# Varying a nanobody against the head-to-tail stopper

The target is the head-to-tail stopper: MSRHRRGIPAVFDVEHLPFNGTGADDYGNDVESWGEPDPRKFVTFIDPQSDELDLPGHIRDSVDVGIIVLPDFGPVSPRDREVIDGTVYDVVGQPKDYTRIPSLTGGGCYVVTLKVVKSS

The starting nanobody, numbered sequentially along its chain, is: QVQLQESGGGLVQPGGSLRLSCAASGFTFSKSFMYWVRQAPEKGLEWVSTIGLNNKNTYYKDSVKGRFTVSRDNAKNTLYLQMNSLKPEDAAQYYCAKISLVYDPYYDEDYLKIYRGQGTQVTVSS

Backbone model:
């Protein structure tokens, strides 16, 4: 038993919306839908860029922000949504595994990369 | 390049107070969550506090809740930790920290990086 778990805990609120797929409206148009909000916790936002590496690439243009989550966050798939402080984000890609840095959270973590959903 | 510089540590008696500061540069401070962590001799890093983008989203380790207050001044790029009612178990090297997701084009993948300063020593003794 470890009494020295010293990671940053998941204390920030998020509502996870699982993607239900594409349906149709009353006119037969395709309509995407998401399921019931699932309240979860995350560790923190992460900047999408770092000044440490001089990167000529642009792969980060499709991501606005990341969030660090613990392994018990629950399942996450592409097209799911995360709602944080009223802002709706699309999950971009699969969560990334960062268990090689266990001292941050005391047991590894995952990063969920997000893109802000544009609204009118 | 990210730079963090802690200050304000010192020697206090139990029940005393200290205010730590962390000067930040090399990144957009106002868009970065910030952390206070601490490390006692021969121990790992211990989370103390998290602050979101403003002073309304603050979180604390249970043992310091009600005694410590984290705050930030985004105009001055400075993070603070007000520590009241200090106890011997609070003695440690205190660091402010920033966490970033860094793209490595060699492996075509992101990795997690933690930035922290040199720290500032807090000593609590009778």
């Amino acid at each position: 038993m470890s009494r020295h778990r010293r990671g940053i805990p998941a204390v920030f609120d998020v509502e996870h919306l699982p993607f239900n797929g594409t349906g149709a409206d009353d006119y037969g148009n395709d309509v995407e839908s998401w399921g019931e909000p699932d309240p979860r916790k995350f560790v923190t936002f992460i900047d999408p860029q770092s000044d440490e590496l001089d990167l000529p690439g642009h792969i980060r243009d499709s991501v606005d922000v990341g969030i660090i989550v613990l392994p018990d966050f629950g399942p996450v798939s592409p097209r799911d949504r995360e709602v944080i402080d009223g802002t709706v984000y699309d999950v971009v890609g699969q969560p990334k595994d960062y268990t090689r840095i266990p001292s941050l959270t005391g047991g590894g973590c995952y990063v969920v990369t997000l893109k802000v959903v544009k609204s009118s | 390049q990210v730079q963090l510089q802690e200050s304000g540590g010192g020697l206090v008696q139990p029940g005393g107070s200290l205010r730590l500061s962390c000067a930040a540069s090399g990144f957009t401070f106002s868009k970065s969550f910030m952390y206070w962590v601490r490390q006692a001799p021969e121990k790992g890093l211990e989370w103390v506090s998290t602050i979101g983008l403003n002073n309304k989203n603050t979180y604390y380790k249970d043992s310091v809740k009600g005694r410590f207050t984290v705050s930030r001044d985004n105009a001055k790029n400075t993070l603070y930790l007000q520590m009241n009612s200090l106890k011997p178990e609070d003695a440690a090297q205190y660091y402010c920290a920033k966490i970033s997701l860094v793209y490595d084009p060699y492996y075509d993948e992101d990795y997690l990086k933690i930035y922290r300063g040199q720290g500032t020593q807090v000593t609590v003794s009778s």

All structures and binding outcomes here are computed, not measured.

## CDR3 and the CDR1 contact patch

Round 1 makes the binder mutations D104->M, D110->F and L112->F. D104 grazes target L53, D110 forms a salt bridge with target K96 and a backbone hydrogen bond to target Y98, and L112 rests against target I68, Y98, I101 and L104. The variant is predicted to be about as good a binder as the start, which remains the current lead. F110 keeps the backbone bond but trades the salt bridge for contact with target L55, while F112 meets target I68, S103, C109 and V111. Gains and losses may cancel.

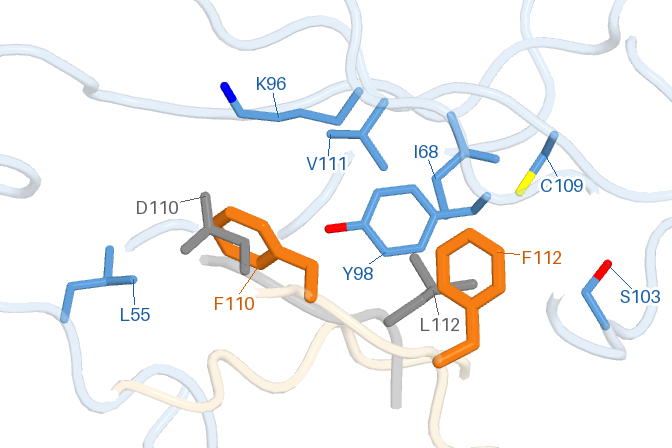
L112->F and D110->F, with old side chains gray, new ones orange, and target residues including I68, K96 and Y98 blue. Throughout, dashed lines are the polar contacts of just the one model drawn; the text follows the consensus of the predictions, so the two can differ.

Round 2 combines F33->D in CDR1 with Y103->V in CDR3. F33 lies against target F12, T44 and F45, while Y103 only brushes target L53 and R60. Given these mutations, binding is expected to improve, and the variant becomes the current lead. In a shifted pose, D33 still touches target F12 and hydrogen-bonds to target T44 and the F45 backbone. Binder V103, T28 and S100 meet target L55, S50 and D51, respectively. A smaller residue at 33 may let the binder settle better, though neither mutation is tested alone.

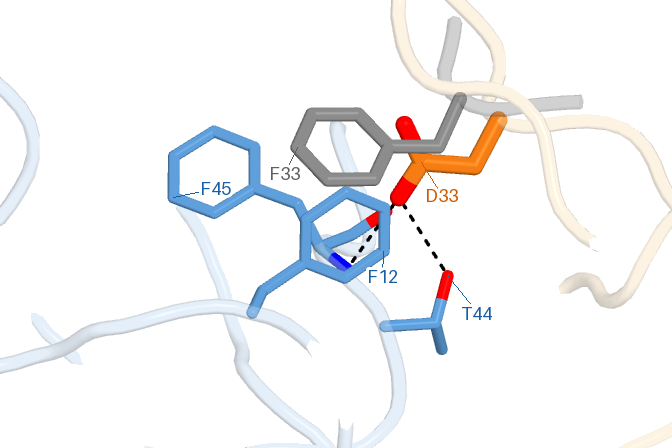
F33->D beside target F12, T44 and F45.

Round 3 tries S32->T, D33->L and V103->I. S32 has no lasting contact, D33 bonds to target T44 and F45, and V103 touches target L55. The set is predicted to be strongly affinity-reducing. L33 reaches target F12 and F45 but makes no hydrogen bonds, and the pose moves, losing the contacts of binder T28 and S100. A bulkier, nonpolar side chain may fit poorly beside the target backbone.

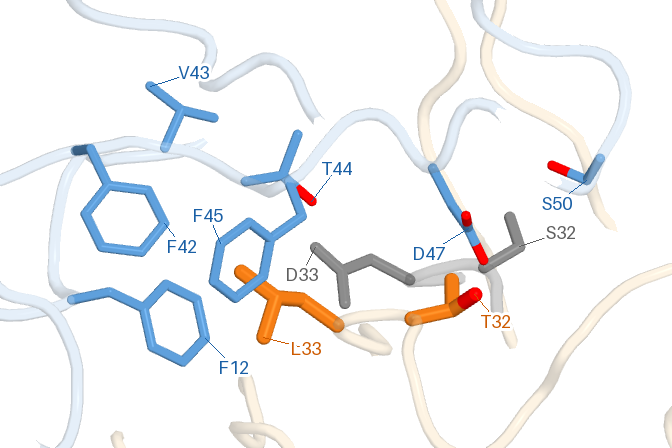
D33->L and S32->T near target F12, T44, F45 and D47.

## CDR2 and the length of CDR3

Round 4 introduces Y59->R in CDR2 and I114->R in CDR3. Y59 covers target V11 and F12, and I114 touches target L104. The prediction is a worse binder. The nanobody adopts a different pose, with R59 leaving target V11 and pairing with target D85, and R114 finding no steady partner. Arginine probably suits one or both of these hydrophobic contacts poorly.

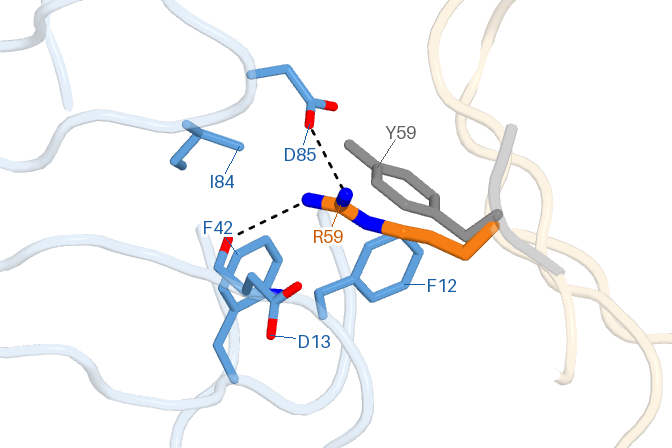
Y59->R near target F12 and D85, with the old binder laid onto the new pose.

Round 5 alters CDR3 with S100->N, V103->Y and L112->I. S100 hydrogen-bonds to target D51, V103 touches target L55, and L112 nestles among target I68, Y98, I101 and V111. Variant and current lead are predicted to bind about equally, so the lead stays. I112 retains most of its hydrophobic neighbours, and Y103 meets target D54. The hold on target D51 is lost, perhaps offset by binder I99 reaching target I8.

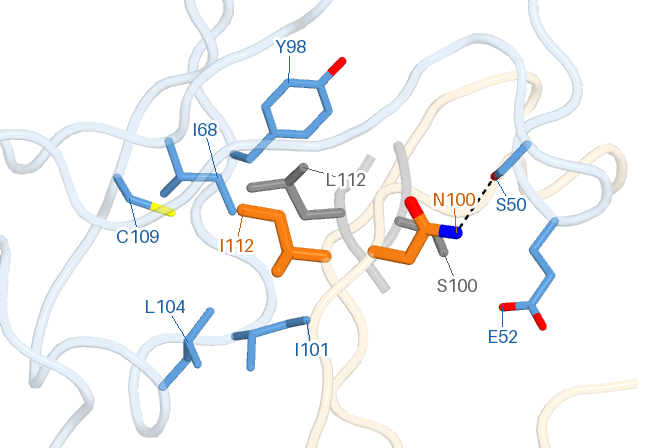
L112->I and S100->N with target S50, E52, I68 and Y98.

Round 6 makes S100->P, E109->V and L112->W. S100 bonds to target D51, E109 has no regular partner, and L112 occupies the patch around target I68 and Y98. This sequence is modelled to bind more loosely. The pose shifts, P100 loses contact, and W112 leaves target Y98 while hydrogen-bonding to target S103. The salt bridges to target D51 and K96 both break. The large indole or the rigid proline may displace the loop.

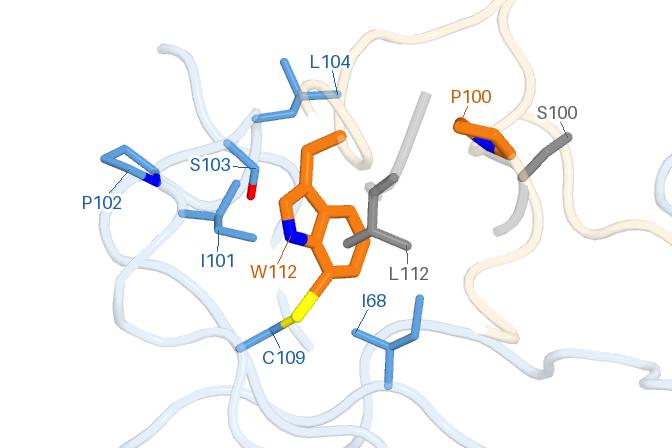
L112->W and S100->P with target I68, S103 and C109, the old binder laid onto the new pose.

## CDR1, CDR2 and the neighbouring CDR3 residues

Round 7 pairs K31->H in CDR1 with G52->Y in CDR2. K31 skims target D47 and S50, and G52 lightly touches target F12. The variant is predicted to be a far worse binder than the current lead. It cannot be placed reliably on the target, so no contacts explain the result. One possibility is that tyrosine finds no room where glycine sits.

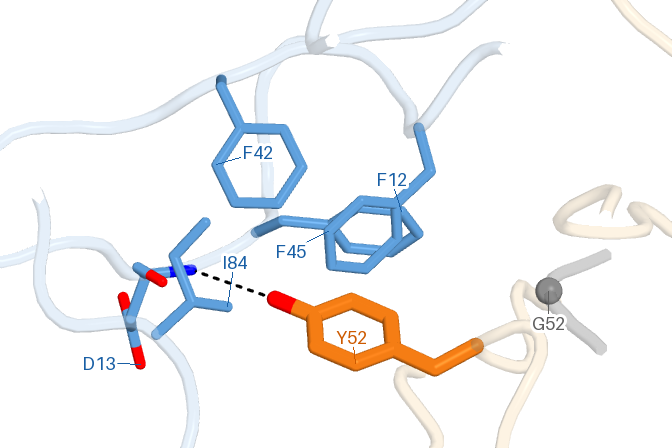
G52->Y with target F12, F42 and F45.

Round 8 tests F27->L, D33->R and G52->A. F27 brushes target S50 and L53, D33 engages target F12, T44 and F45, and G52 grazes target F12. With these mutations, diminished binding is expected. R33 forms a salt bridge with target D47 but gives up both hydrogen bonds and target F12, while L27 and A52 make no lasting contact. The pose shifts, possibly to accommodate the long arginine.

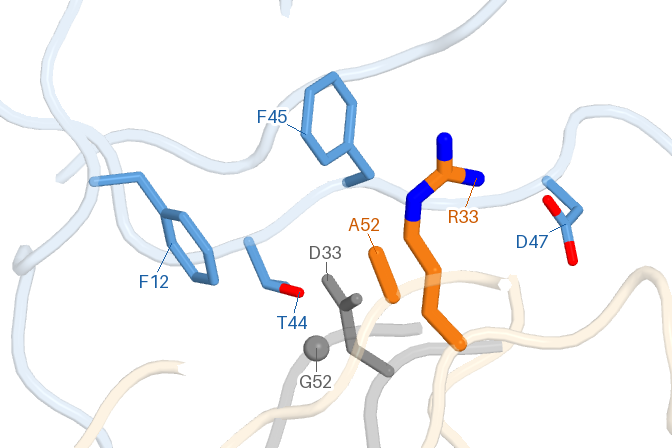
D33->R and G52->A near target F12, F45 and D47.

Round 9 changes CDR3 through L101->I, Y106->D and Y107->N. L101 leans on target I46, and neither tyrosine touches the target consistently. The set is predicted to be roughly affinity-neutral and is not kept. Binder I101 contacts target I46 and V111, while D106 and N107 stay clear. A similar hydrophobic residue apparently serves at 101, and the other two positions seem tolerant.

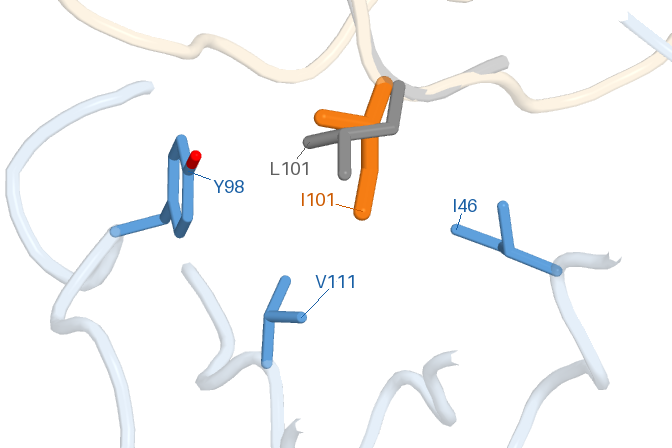
L101->I among target I46, Y98 and V111.

Round 10 brings D33->Q, S100->H and V102->K. D33 bonds to target T44 and F45, S100 bonds to target D51, and V102 has no steady contact. The computed result is a far worse binder. Q33 preserves both hydrogen bonds, so these alone do not secure the interface. H100 moves to target E52, and binder K98 loses its salt bridge with target D51. That loss, or glutamine's extra length, could be responsible.

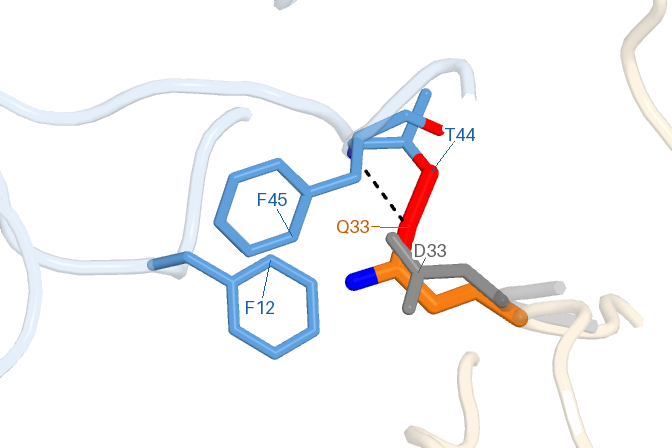
D33->Q beside target F12, T44 and F45.

## The surface facing target I8 and F12

Round 11 combines Y35->F, V103->S and I114->T. Y35 in CDR1 touches target I8 and hydrogen-bonds to target T44, while V103 and I114 meet target L55 and L104, respectively. Against the current lead, the variant is predicted to bind tighter, and all three mutations carry forward. F35 lies against target I8 and T44, T114 keeps target L104, and S103 only grazes target L55. The tyrosine hydroxyl seems dispensable, but the contacts do not clearly explain the gain.

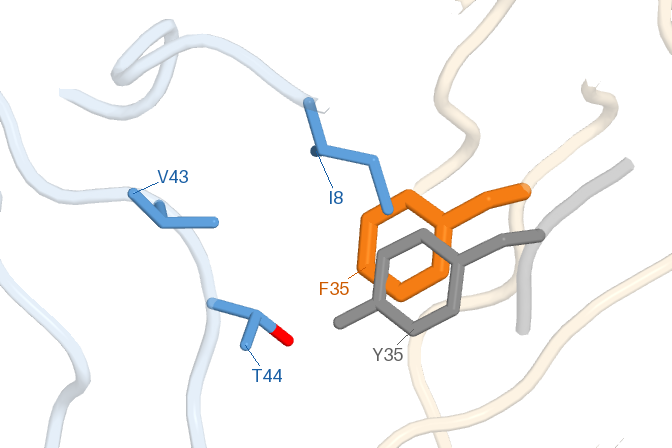
Y35->F with target I8, V43 and T44.

Round 12 tries F35->P and P105->Q. F35 contacts target I8 and T44, whereas P105 has no regular partner. This sequence is modelled to bind with essentially unchanged tightness, and the lead stays. P35 still reaches target I8, and Q105 brushes target L55. Nonpolar contact with target I8 may matter more than an aromatic ring.

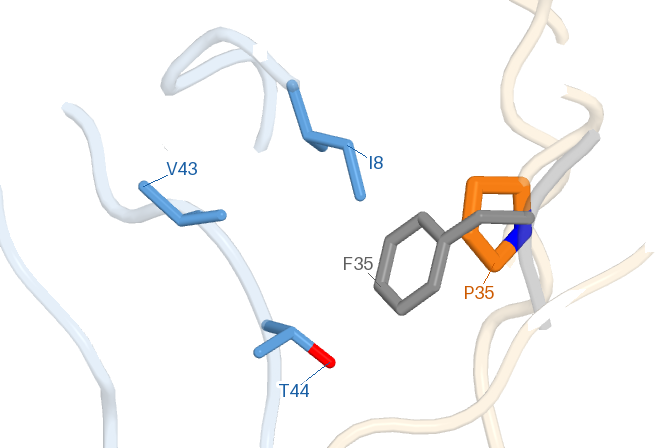
F35->P with target I8, V43 and T44.

Round 13 makes T50->V in CDR2 and S103->V in CDR3. T50 sits against target V11 and F12, and S103 skims target L55. The variant is predicted to be a far worse binder than the current lead. V50 keeps target F12 but loses target V11, and V103 has no lasting contact. Since an earlier lead carries V103, suspicion falls on the loss of threonine's hydroxyl at 50, although such small contact changes hardly explain so large a drop.

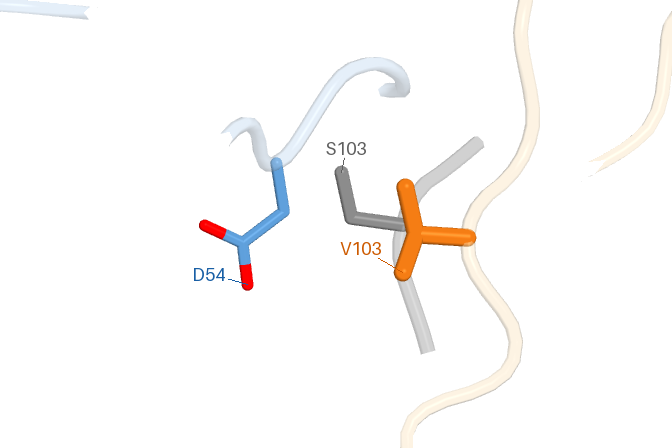
S103->V near target D54, with the old binder laid onto the new pose.

Round 14 introduces Y59->E, S103->W and E109->R. Y59 covers target V11 and F12, S103 brushes target L55, and E109 has no steady partner. Given this set, binding is expected to diminish. Binder E59 and D33 both lose target F12, and neither W103 nor R109 engages the target. A charged side chain probably replaces the ring poorly on this hydrophobic surface.

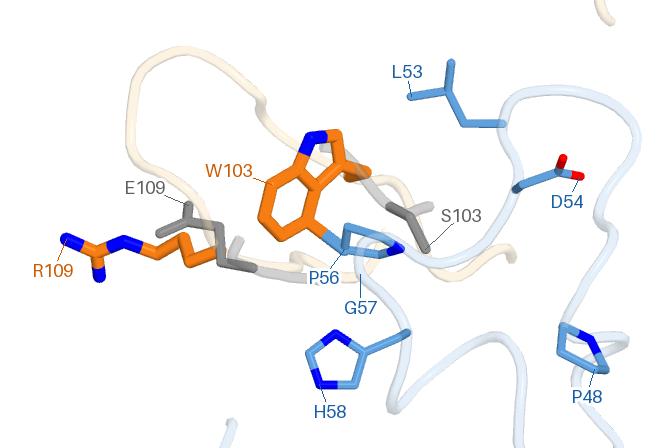
S103->W and E109->R with target L53, D54 and P56.

Round 15 pairs D33->P with P105->S. D33 touches target F12 and bonds to target T44 and F45, while P105 makes no consistent contact. The pair is predicted to be about affinity-neutral and is set aside. P33 rests on target F12 and F45 without those hydrogen bonds, and S105 stays clear. Compactness, which proline and aspartate share, may therefore count for more at 33 than hydrogen bonding.

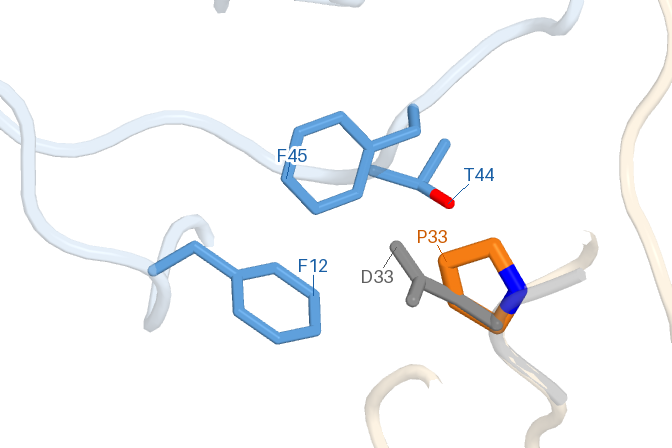
D33->P beside target F12, T44 and F45.

## CDR2 and the base of CDR3

Round 16 tests N57->D and T114->E. N57 lightly touches target F12, and T114 lies against target L104. The prediction is a better binder, which becomes the current lead. D57 sits more firmly on target F12, while E114 contacts target S103 and L104 and hydrogen-bonds to the latter's backbone. Binder V37, S100 and L101 gain contacts with target I8, D51 and V111, respectively. Glutamate plausibly offers both a nonpolar stem and an acceptor for the backbone, though its effect is not isolated.

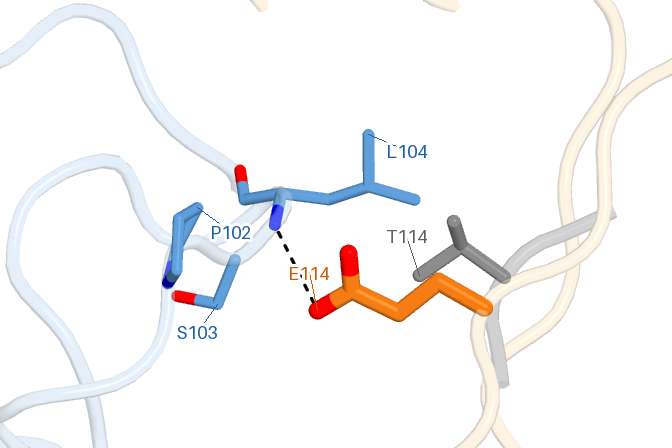
T114->E beside target P102, S103 and L104.

Round 17 makes G26->K, D57->R and Y59->V. G26 skims target L53 and D54, D57 touches target F12, and Y59 covers target V11 and F12. Compared with the current lead, the variant is predicted to bind more weakly. R57 gains a salt bridge with target D85, and V59 keeps both neighbours, but binder D33, V37 and T50 lose target F12, I8 and V11, respectively. The new ion pair may not repay the loosened packing.

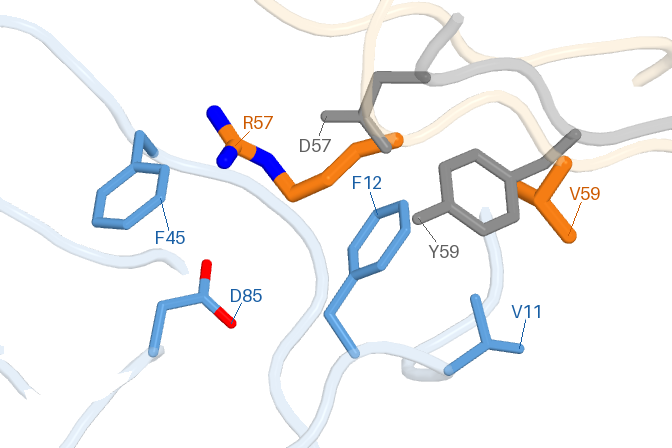
D57->R and Y59->V with target V11, F12, F45 and D85.

Round 18 combines D57->N and Y59->L. Both old residues touch target F12, and Y59 also meets target V11. This sequence is modelled to bind far more loosely, so the lead stays. N57 retains target F12, but L59 loses it, and binder V37 leaves target I8. Earlier leads carry N57, which makes the missing aromatic ring the likelier main cause.

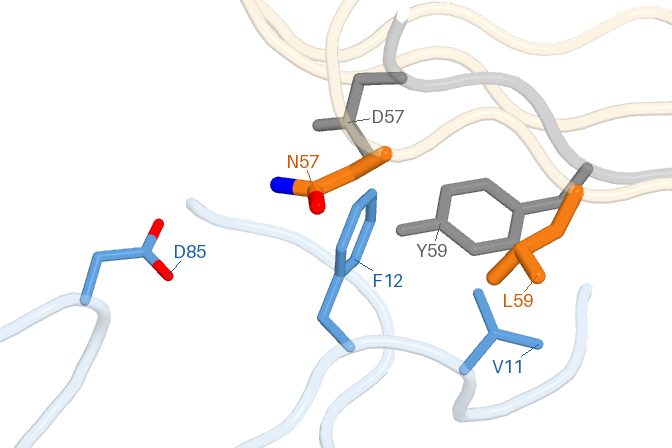
Y59->L and D57->N with target V11, F12 and D85.

## The whole interface

The best design is the round 16 variant, which is predicted to bind far better than the start and has a confidently modelled interface. It carries F33->D, Y35->F, N57->D, Y103->S and I114->E.

Its sequence is: QVQLQESGGGLVQPGGSLRLSCAASGFTFSKSDMFWVRQAPEKGLEWVSTIGLNNKDTYYKDSVKGRFTVSRDNAKNTLYLQMNSLKPEDAAQYYCAKISLVSDPYYDEDYLKEYRGQGTQVTVSS

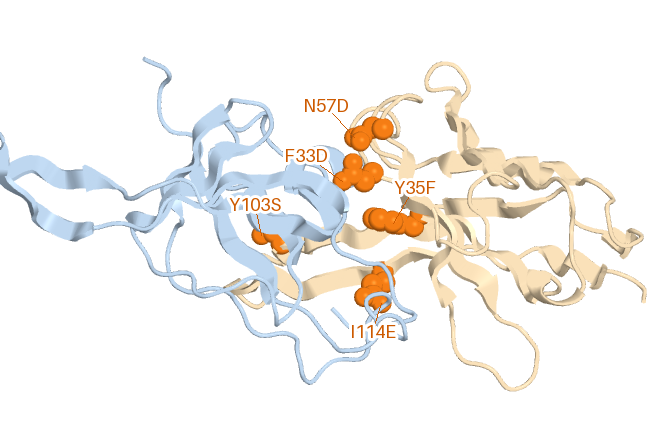
The final complex, with the target pale blue, the binder pale orange and side chains that differ from the start as orange spheres.

Because every round changes several residues, preferences at single positions remain inferences. Around target V11 and F12, the predictions favor a binder with tyrosine at 59, threonine at 50, glycine at 52 and aspartate at 57. Beside target T44 and F45, they favor a compact residue at 33, either aspartate or proline. Target I8 suits nonpolar contact from binder F35, V37 and W47, with proline also tolerated at 35.

In CDR3, the predictions favor leucine or isoleucine at 101 and 112, facing target I46 and I68, and also tolerate phenylalanine at 112. Polar contacts accompany this packing: binder K98 and S100 hold target D51, binder D110 pairs with target K96, and binder E114 reaches the backbone of target L104. Binder positions 104 to 107 appear permissive.

The predictions disfavor variants with larger side chains at binder positions 33 or 52, valine at 50, tryptophan at 112, arginine at 57 or 114, or any of the tested replacements for Y59. New salt bridges from arginine at 33, 57 or 59 all accompany weaker predicted binding, which suggests that a close fit matters more to this target than an extra charge pair.